Sequence Variants of an Antibody Fv Against a HEPN AbiU2-like Domain-Containing Protein

The target, a HEPN AbiU2-like domain-containing protein: MNLSENKLGINNLFKKFKENLLSYLYLLKSEFQEVNVLINELKNYEPFKLDVREATPTHNALNIAVVISYARNFKRSYGFNNIEEINTQLRKDFTDEENKLHKRIITERDKEFAHSDASANDIQIYYREFFSHSRKTVRQLLEKNELLMLQKMVSKIRTEIDNQIKYINN

The starting Fv, with its heavy and light chains each numbered sequentially: VH: EVQLVQSGAEVKKPGSSVKVSCKASGGSFSNSNISWVRQAPGQGLEWMGVIIPILGRANYAQKFQGRVTITADESTSTAYMELSSLRSEDTAVYYCARRRNGSQLVESWGQGTLVTVSS VL: NFMLTQPHSVSESPGKTVTISCTRSSGSILYHGAQWYQQRPGSAPTTVIYEFVNRPSGVPDRFSGSIDSSSNSASLTISGLKTEDEADYYCQSSNTFSRTYVFGGGTKLTVL

A model of the two together, with the target as the first chain:
Amino acid sequence: MNLSENKLGINNLFKKFKENLLSYLYLLKSEFQEVNVLINELKNYEPFKLDVREATPTHNALNIAVVISYARNFKRSYGFNNIEEINTQLRKDFTDEENKLHKRIITERDKEFAHSDASANDIQIYYREFFSHSRKTVRQLLEKNELLMLQKMVSKIRTEIDNQIKYINN
Amino acid sequence: EVQLVQSGAEVKKPGSSVKVSCKASGGSFSNSNISWVRQAPGQGLEWMGVIIPILGRANYAQKFQGRVTITADESTSTAYMELSSLRSEDTAVYYCARRRNGSQLVESWGQGTLVTVSS
Amino acid sequence: NFMLTQPHSVSESPGKTVTISCTRSSGSILYHGAQWYQQRPGSAPTTVIYEFVNRPSGVPDRFSGSIDSSSNSASLTISGLKTEDEADYYCQSSNTFSRTYVFGGGTKLTVL
Repeated sequence: MNLSENKLGINNLFKKFKENLLSYLYLLKSEFQEVNVLINELKNYEPFKLDVREATPTHNALNIAVVISYARNFKRSYGFNNIEEINTQLRKDFTDEENKLHKRIITERDKEFAHSDASANDIQIYYREFFSHSRKTVRQLLEKNELLMLQKMVSKIRTEIDNQIKYINN
Repeated sequence: EVQLVQSGAEVKKPGSSVKVSCKASGGSFSNSNISWVRQAPGQGLEWMGVIIPILGRANYAQKFQGRVTITADESTSTAYMELSSLRSEDTAVYYCARRRNGSQLVESWGQGTLVTVSS
Repeated sequence: NFMLTQPHSVSESPGKTVTISCTRSSGSILYHGAQWYQQRPGSAPTTVIYEFVNRPSGVPDRFSGSIDSSSNSASLTISGLKTEDEADYYCQSSNTFSRTYVFGGGTKLTVL
């Protein structure tokens, strides 16, 4: 590859990468705003029962919505070779307890979606798998203290998303 | 062109701290990212951390987390690096390096500051 | 965390061409970037290549950079070697998301 063609192609790739990253960060910003809303709805839901058999259908549905809406943002992504690095950076300020809760939620998502892979544009696969798996099993409802912890985790993620948007231009 | 002028050489005892200054002249200090890089005798370059004054943030290499503090004073266009709990292996030349926001080009390096840690 | 691996030394005659490699151990080097610095004995480093391929003003065009994404590496090529090119050369890359930087171990270039 000659020098001028190599230089021009590499600079264009960097520009496109930054644009794609910025678009993805704004998507995540919107997604985690919605996760925060769902956590608040579930946290304030009454009657709040930890036994899946005693919890109302609405409580179970809210719990599934929180789990899925949080977890779908941490799938392996097509189109970004660095998605795992972004996911690690978003969790940089998690405590050990928060990381344990994160892994549990991701594992529960993976059990519900045995082959679920998602790109940023794969919204219909999310909805179809959500309805298919939500009817089969909810193994453990999130406790009130876990919802408070998850809200702090989402707040840390949202703060880091804002920082990454600021940093993208240095 | 931005010029970076560092404070003079220092001799320190183990367990003490050192604070090296890096004064920038020319260009906009608020658009600067100032890194600190050290080099032990006969060794390679080792990145320590960076201050991004417009964002009010410093980032550190994991090796130095907890021992290094990098700050900036925009009114004097001066960055500072403070390294605490000094050991003999901290004997090195300490450089500051400046790049503008939005670029990976390091345009300027300070002249270096020799810090000698001896018992 | 990642490491950058460079050869410890390279040598070549005046007028010839040398290439110095820099391999990143994890994470895409193409995504995170790579820079090259020259350091003569007793002097501060200076930038010779930034963002893989760009030369700062004042750097001769016989200095060029390239990338090989399949090996996750960047390279510095110096053609028309001059004795003044004898120096240590460092590559540098970053973690774009954490804003942290790493230098390679350095390569001593000898011009014989």

All structures and mutation effects described here came from computational predictions of the interface, and none was measured.

1. The interaction made by the light F52I/F97S variant was predicted to be far weaker than that of the starting sequence, which remained the parent. Light F52 had rested against target I10 and F14, while light F97 in CDR-L3 lay among target L21, N82, E85, I86, Q89 and Q164. The variant could not be placed reliably, and this step could not apportion the loss between its mutations.

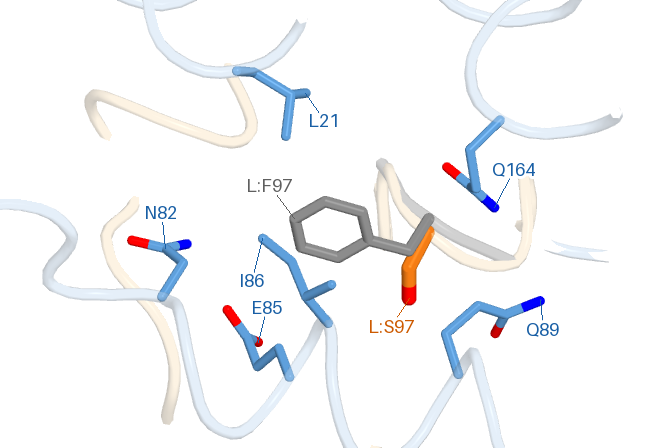
Light F97S overlaid on the parent pose near target L21, I86 and Q89, with the old side chain gray, the new one orange and target residues blue. The close-ups each come from a single predicted structure, whose polar contacts are dashed; only those that persist from model to model count as bonds in the text.

2. Light F52W was best thought of as neutral for predicted binding, and it was not kept. Tryptophan at this CDR-L2 position met target I10 and F14 just as phenylalanine had, so the larger ring found no new partner.

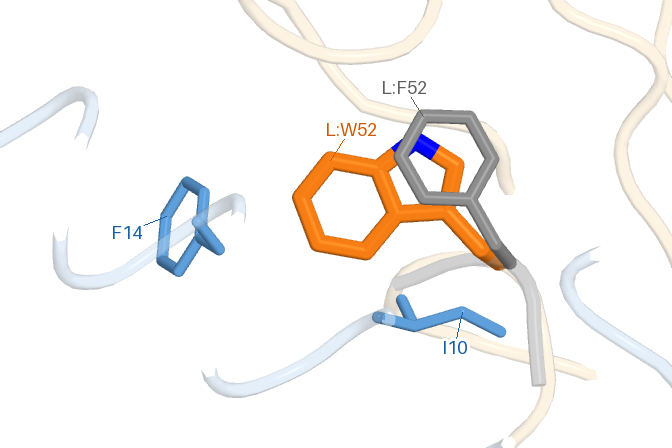
Light F52W beside target I10 and F14.

3. When light H32N was applied, modelled binding stayed about flat, and the parent sequence stood. Histidine in CDR-L1 had hydrogen-bonded to target E85, which asparagine only grazed. Elsewhere, target Y167 lost hydrogen bonds to heavy R57 and light R99 but gained one to heavy N33, and heavy R57 formed a salt bridge with target E160. These shifts may have cancelled out.

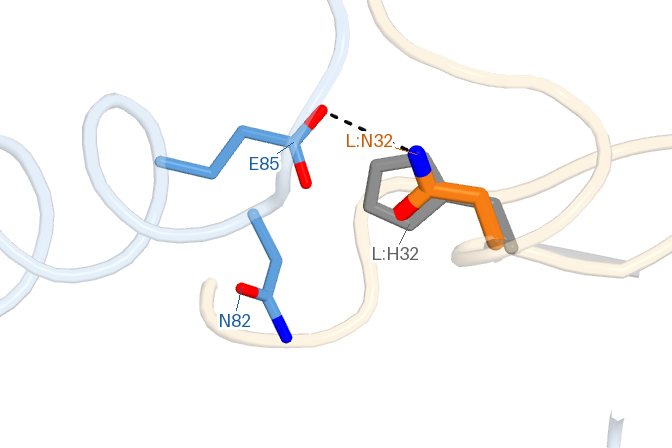
Light H32N beside target N82 and E85.

4. Carrying light F97Q, the binder was expected to attach far less firmly, and the mutation was dropped. No dependable pose emerged. This step isolated light position 97 and suggested that a flexible polar amide could not replace an aromatic ring against hydrophobic target L21 and I86.

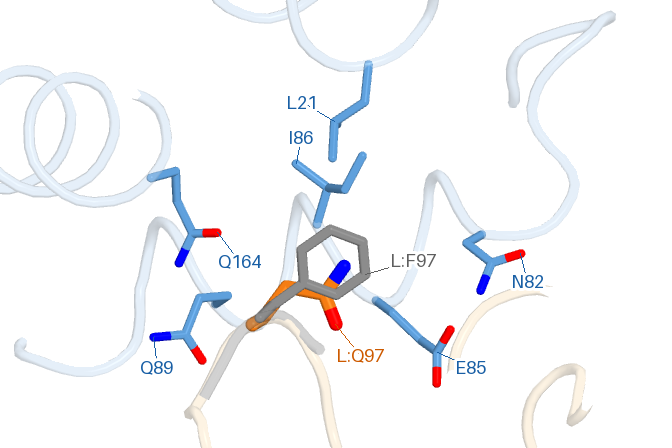
Light F97Q overlaid on the parent pose among target L21, N82, E85, I86, Q89 and Q164.

5. The predicted interaction of the heavy N33D variant gained greatly in strength, and it became the parent sequence. Asparagine in CDR-H1 had only brushed target N170, whereas aspartate lay against target Y167 and hydrogen-bonded to it. Heavy I54 also gained contacts with target K166 and N170, although heavy R57 and light R99 lost their hydrogen bonds to target Y167. A carboxylate is a good hydrogen-bond acceptor and plausibly suited the tyrosine better.

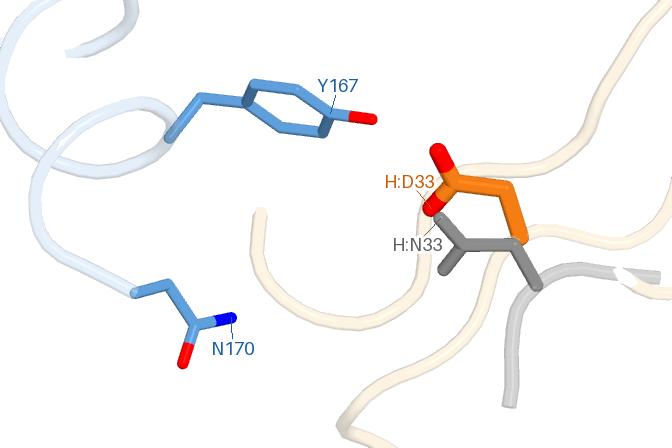
Heavy N33D beside target Y167 and N170.

6. Light N54L amounted to a large downgrade in predicted binding and was discarded. Asparagine in CDR-L2 had hydrogen-bonded to target N11, and the variant had no trustworthy placement. Leucine is similar in size, but its side chain cannot form hydrogen bonds, which probably mattered here.

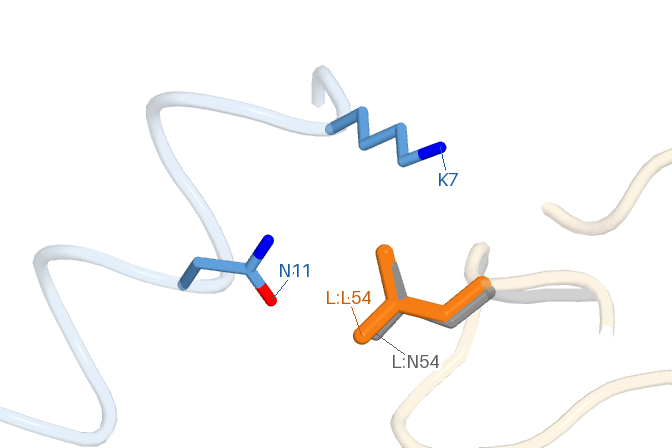
Light N54L overlaid on the parent pose near target K7 and N11.

7. With heavy I52L/light H32D applied, computed binding went down, so the parent sequence was retained. Heavy I52 in CDR-H2 had pressed against target Y167, which leucine scarcely reached. Light position 32 switched its hydrogen bond from target E85 to N82, perhaps because the two acids repelled each other, and light F97 lost contact with target N82. Either mutation could have caused the decline.

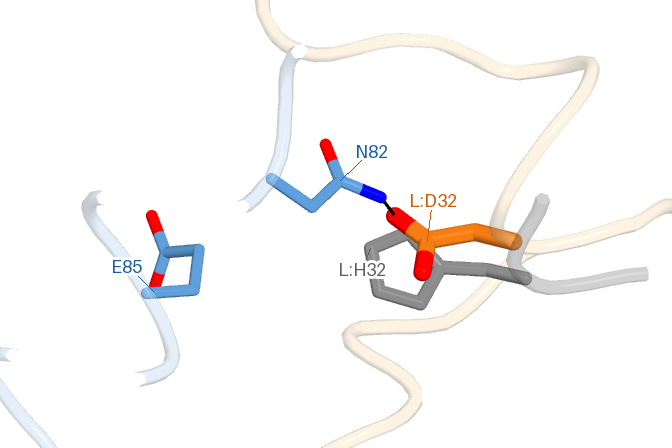
Light H32D beside target N82 and E85.

8. Carrying heavy L55T/light E51M, the binder was predicted to hold the target less firmly, and neither mutation was kept. Heavy L55 in CDR-H2 had spanned target N163, K166 and Y167, but the shorter threonine reached only N163. Light position 51 touched target F14 before and after. New polar contacts appeared elsewhere, yet heavy D33 lost its packing against target Y167 and heavy I54 its backbone hydrogen bond to target K166. Poorer coverage of that patch was a plausible cause, though neither mutation was tested alone.

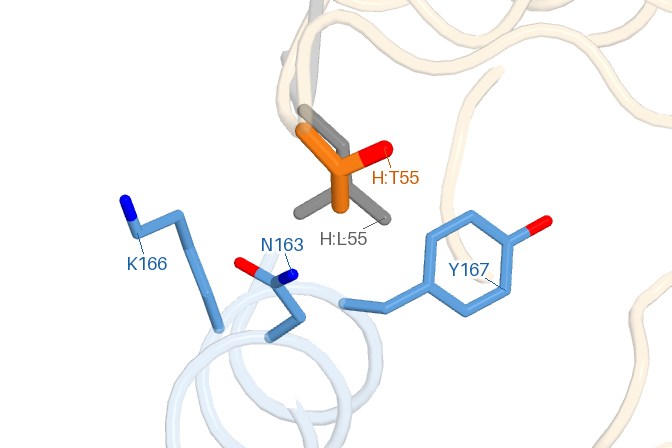
Heavy L55T beside target N163, K166 and Y167.

9. The modelled interaction of the light F52I variant gained strength over the parent sequence, and the mutation was carried forward. In this parent, phenylalanine contacted only target F14, and isoleucine did the same, so the contacts did not explain the gain. Together with step 4, this pointed to light F97S as the likelier source of the loss in step 1.

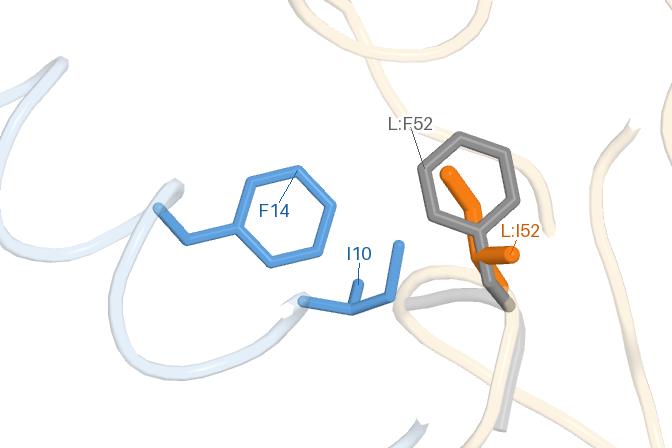
Light F52I beside target I10 and F14.

10. Light E51W/S98N counted as a severe downgrade to expected binding and was set aside. Light position 51 in CDR-L2 still lay against target F14, and light position 98 in CDR-L3 still skimmed target Q89. Light L30 gained contacts with target L3 and F14, while light R99 lost its hydrogen bond to target Q164. The bulky tryptophan may have shifted the fit, but its effect was not isolated.

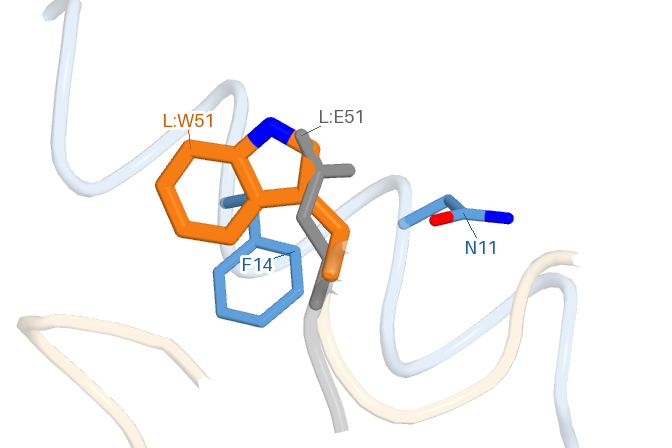
Light E51W beside target N11 and F14.

11. When light I52W was introduced, predicted binding fell sharply, so isoleucine stayed. Tryptophan touched target I10 as well as F14, so lost contact at this position was not the explanation. The two aromatic residues had been comparable in step 2, and isoleucine had now outranked each, suggesting that a compact aliphatic side chain fitted better beside target F14.

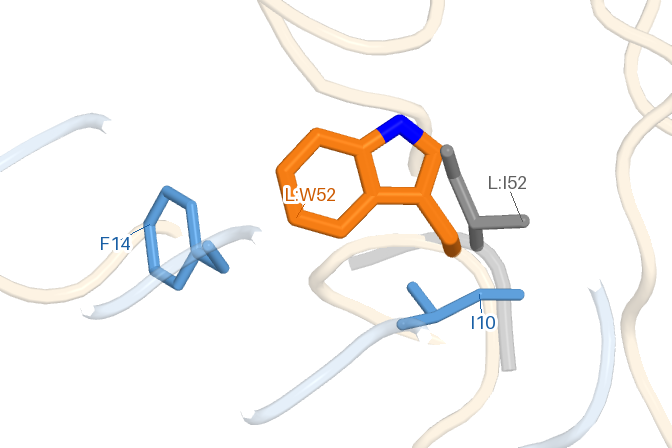
Light I52W beside target I10 and F14.

12. Carrying heavy N101Y, the binder was expected to attach about as firmly as before, and the parent sequence was unchanged. Tyrosine in CDR-H3 preserved the contact with target Y167 and added one with target N170, without evident benefit.

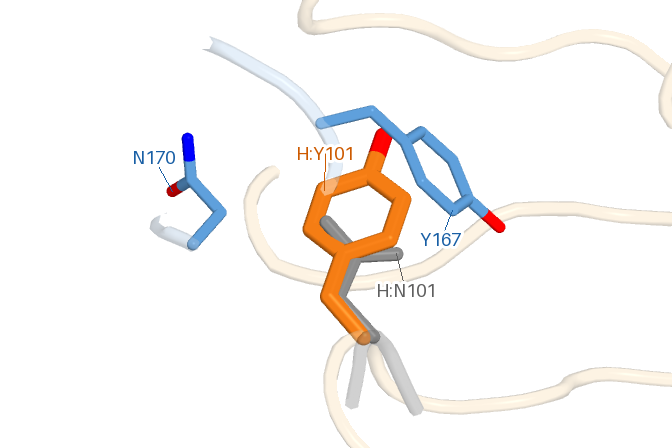
Heavy N101Y beside target Y167 and N170.

13. The computed interaction of the light G33D variant lost much of its strength, and the mutation was rejected. Glycine in CDR-L1 had sat just within reach of target F14, and the variant yielded no reliable pose. There may have been little room for a side chain, particularly a charged one beside a hydrophobic ring.

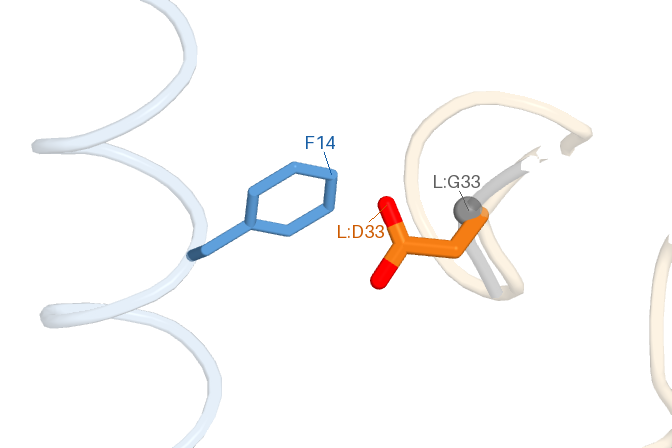
Light G33D overlaid on the parent pose near target F14.

14. Heavy N31K/N101T was an upgrade to predicted binding, and both mutations entered the parent sequence. Heavy position 31 in CDR-H1 went from no consistent contact to a glancing one with target N170. Heavy T101 kept the contact with target Y167 and added N170, while the heavy G102 backbone replaced heavy R99 as a hydrogen-bond partner of target Y167. Tyrosine had also reached target N170 in step 12, so the backbone bond or the lysine may have mattered more, but neither mutation could be credited alone.

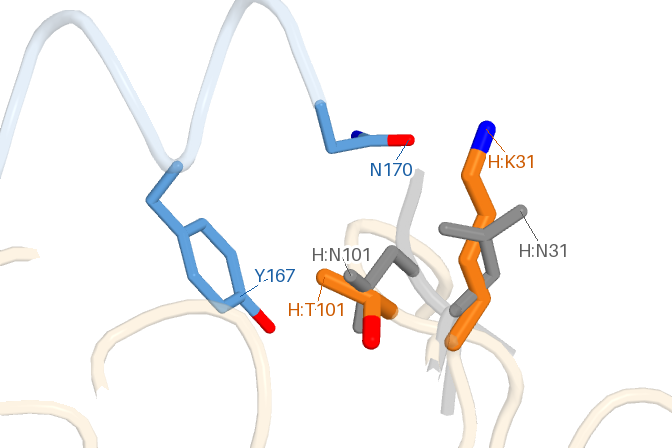
Heavy N31K/N101T beside target Y167 and N170.

15. Once light N54Y/F97N was applied, modelled binding dropped steeply, and the pair was discarded. The variant could not be positioned with confidence. It had replaced both the asparagine bonded to target N11 and the ring lying against target L21 and I86, two positions that had each been sensitive on their own.

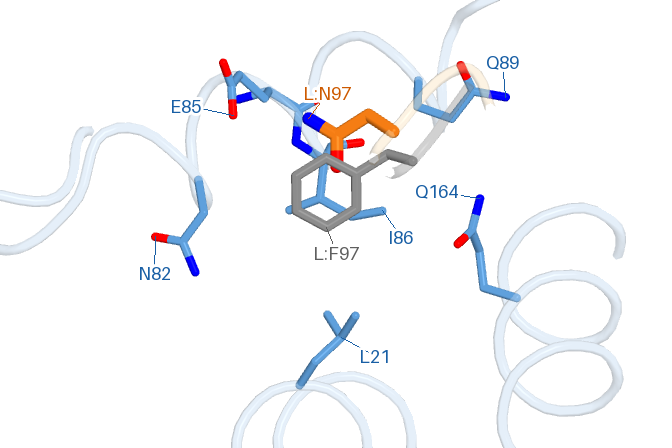
Light F97N overlaid on the parent pose among target L21, N82, E85, I86, Q89 and Q164.

16. Carrying light V53T/N54S, the binder was predicted to attach with roughly equal firmness, and the pair was not adopted. Threonine retained valine's contact with target I10 but lost that with K7, while serine preserved the hydrogen bond to target N11. Set against leucine and tyrosine, serine suggested that light position 54 needed a small polar side chain.

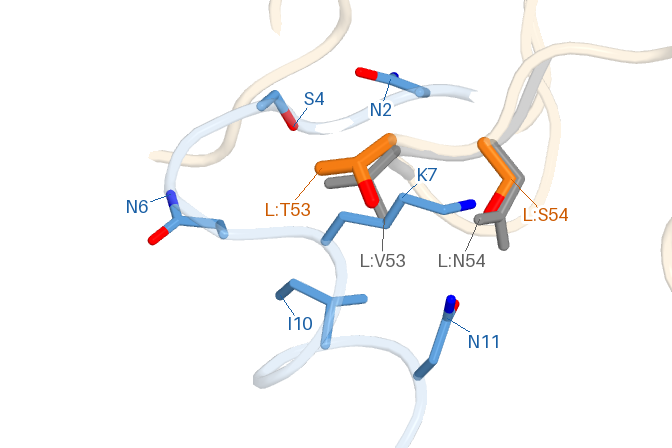
Light V53T/N54S near target K7, I10 and N11.

17. The predicted interaction of the light I29L variant kept about the strength of the parent sequence, which was retained. Neither side chain at this CDR-L1 position made lasting contact with the target, and a new backbone hydrogen bond between heavy T101 and target N170 brought no clear advantage.

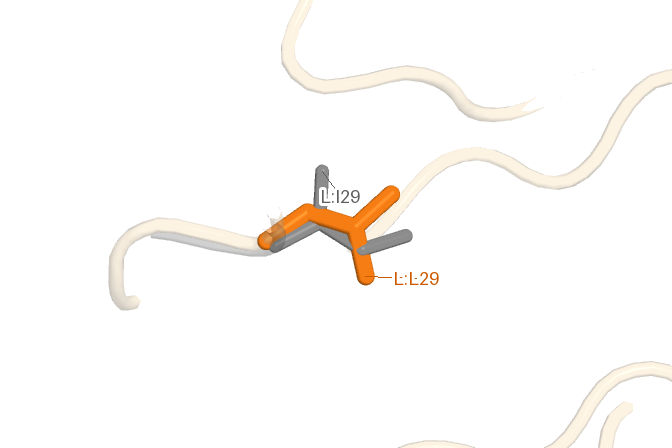
Light I29L, with no target residue close enough to be drawn.

The best design was the parent sequence from step 14, carrying heavy N31K/N33D/N101T and light F52I, and its predicted binding was far better than that of the start. Its sequence: VH: EVQLVQSGAEVKKPGSSVKVSCKASGGSFSKSDISWVRQAPGQGLEWMGVIIPILGRANYAQKFQGRVTITADESTSTAYMELSSLRSEDTAVYYCARRRTGSQLVESWGQGTLVTVSS VL: NFMLTQPHSVSESPGKTVTISCTRSSGSILYHGAQWYQQRPGSAPTTVIYEIVNRPSGVPDRFSGSIDSSSNSASLTISGLKTEDEADYYCQSSNTFSRTYVFGGGTKLTVL

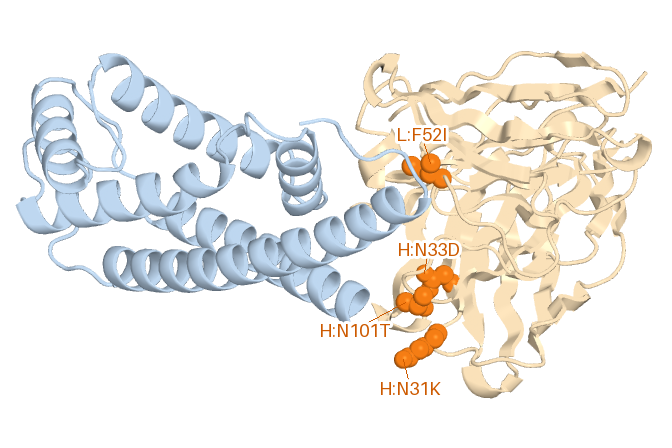
The final complex, with the target pale blue, the binder pale orange and the side chains that differ from the start as orange spheres.

On the heavy chain, the predictions favored surrounding target Y167 and its neighbors. Aspartate at heavy position 33 supplied a hydrogen bond, and heavy K31 and T101 helped as a pair. Aliphatic heavy I52, I54 and L55 covered the patch formed by target N163, K166, Y167 and N170, and paired mutations that thinned this packing fared worse.

On the light chain, they favored phenylalanine at position 97 against target L21 and I86, isoleucine at 52 against target F14, and a small hydrogen-bonding residue at 54 facing target N11. They disfavored polar replacements at light 97, tryptophan in place of light I52, leucine at light 54 and aspartate at light 33. With less certainty, they also disfavored an acid at light 32 and large hydrophobic residues at light 51. Reaching more target residues was not enough by itself, and the fit and chemistry of each side chain appeared to matter more.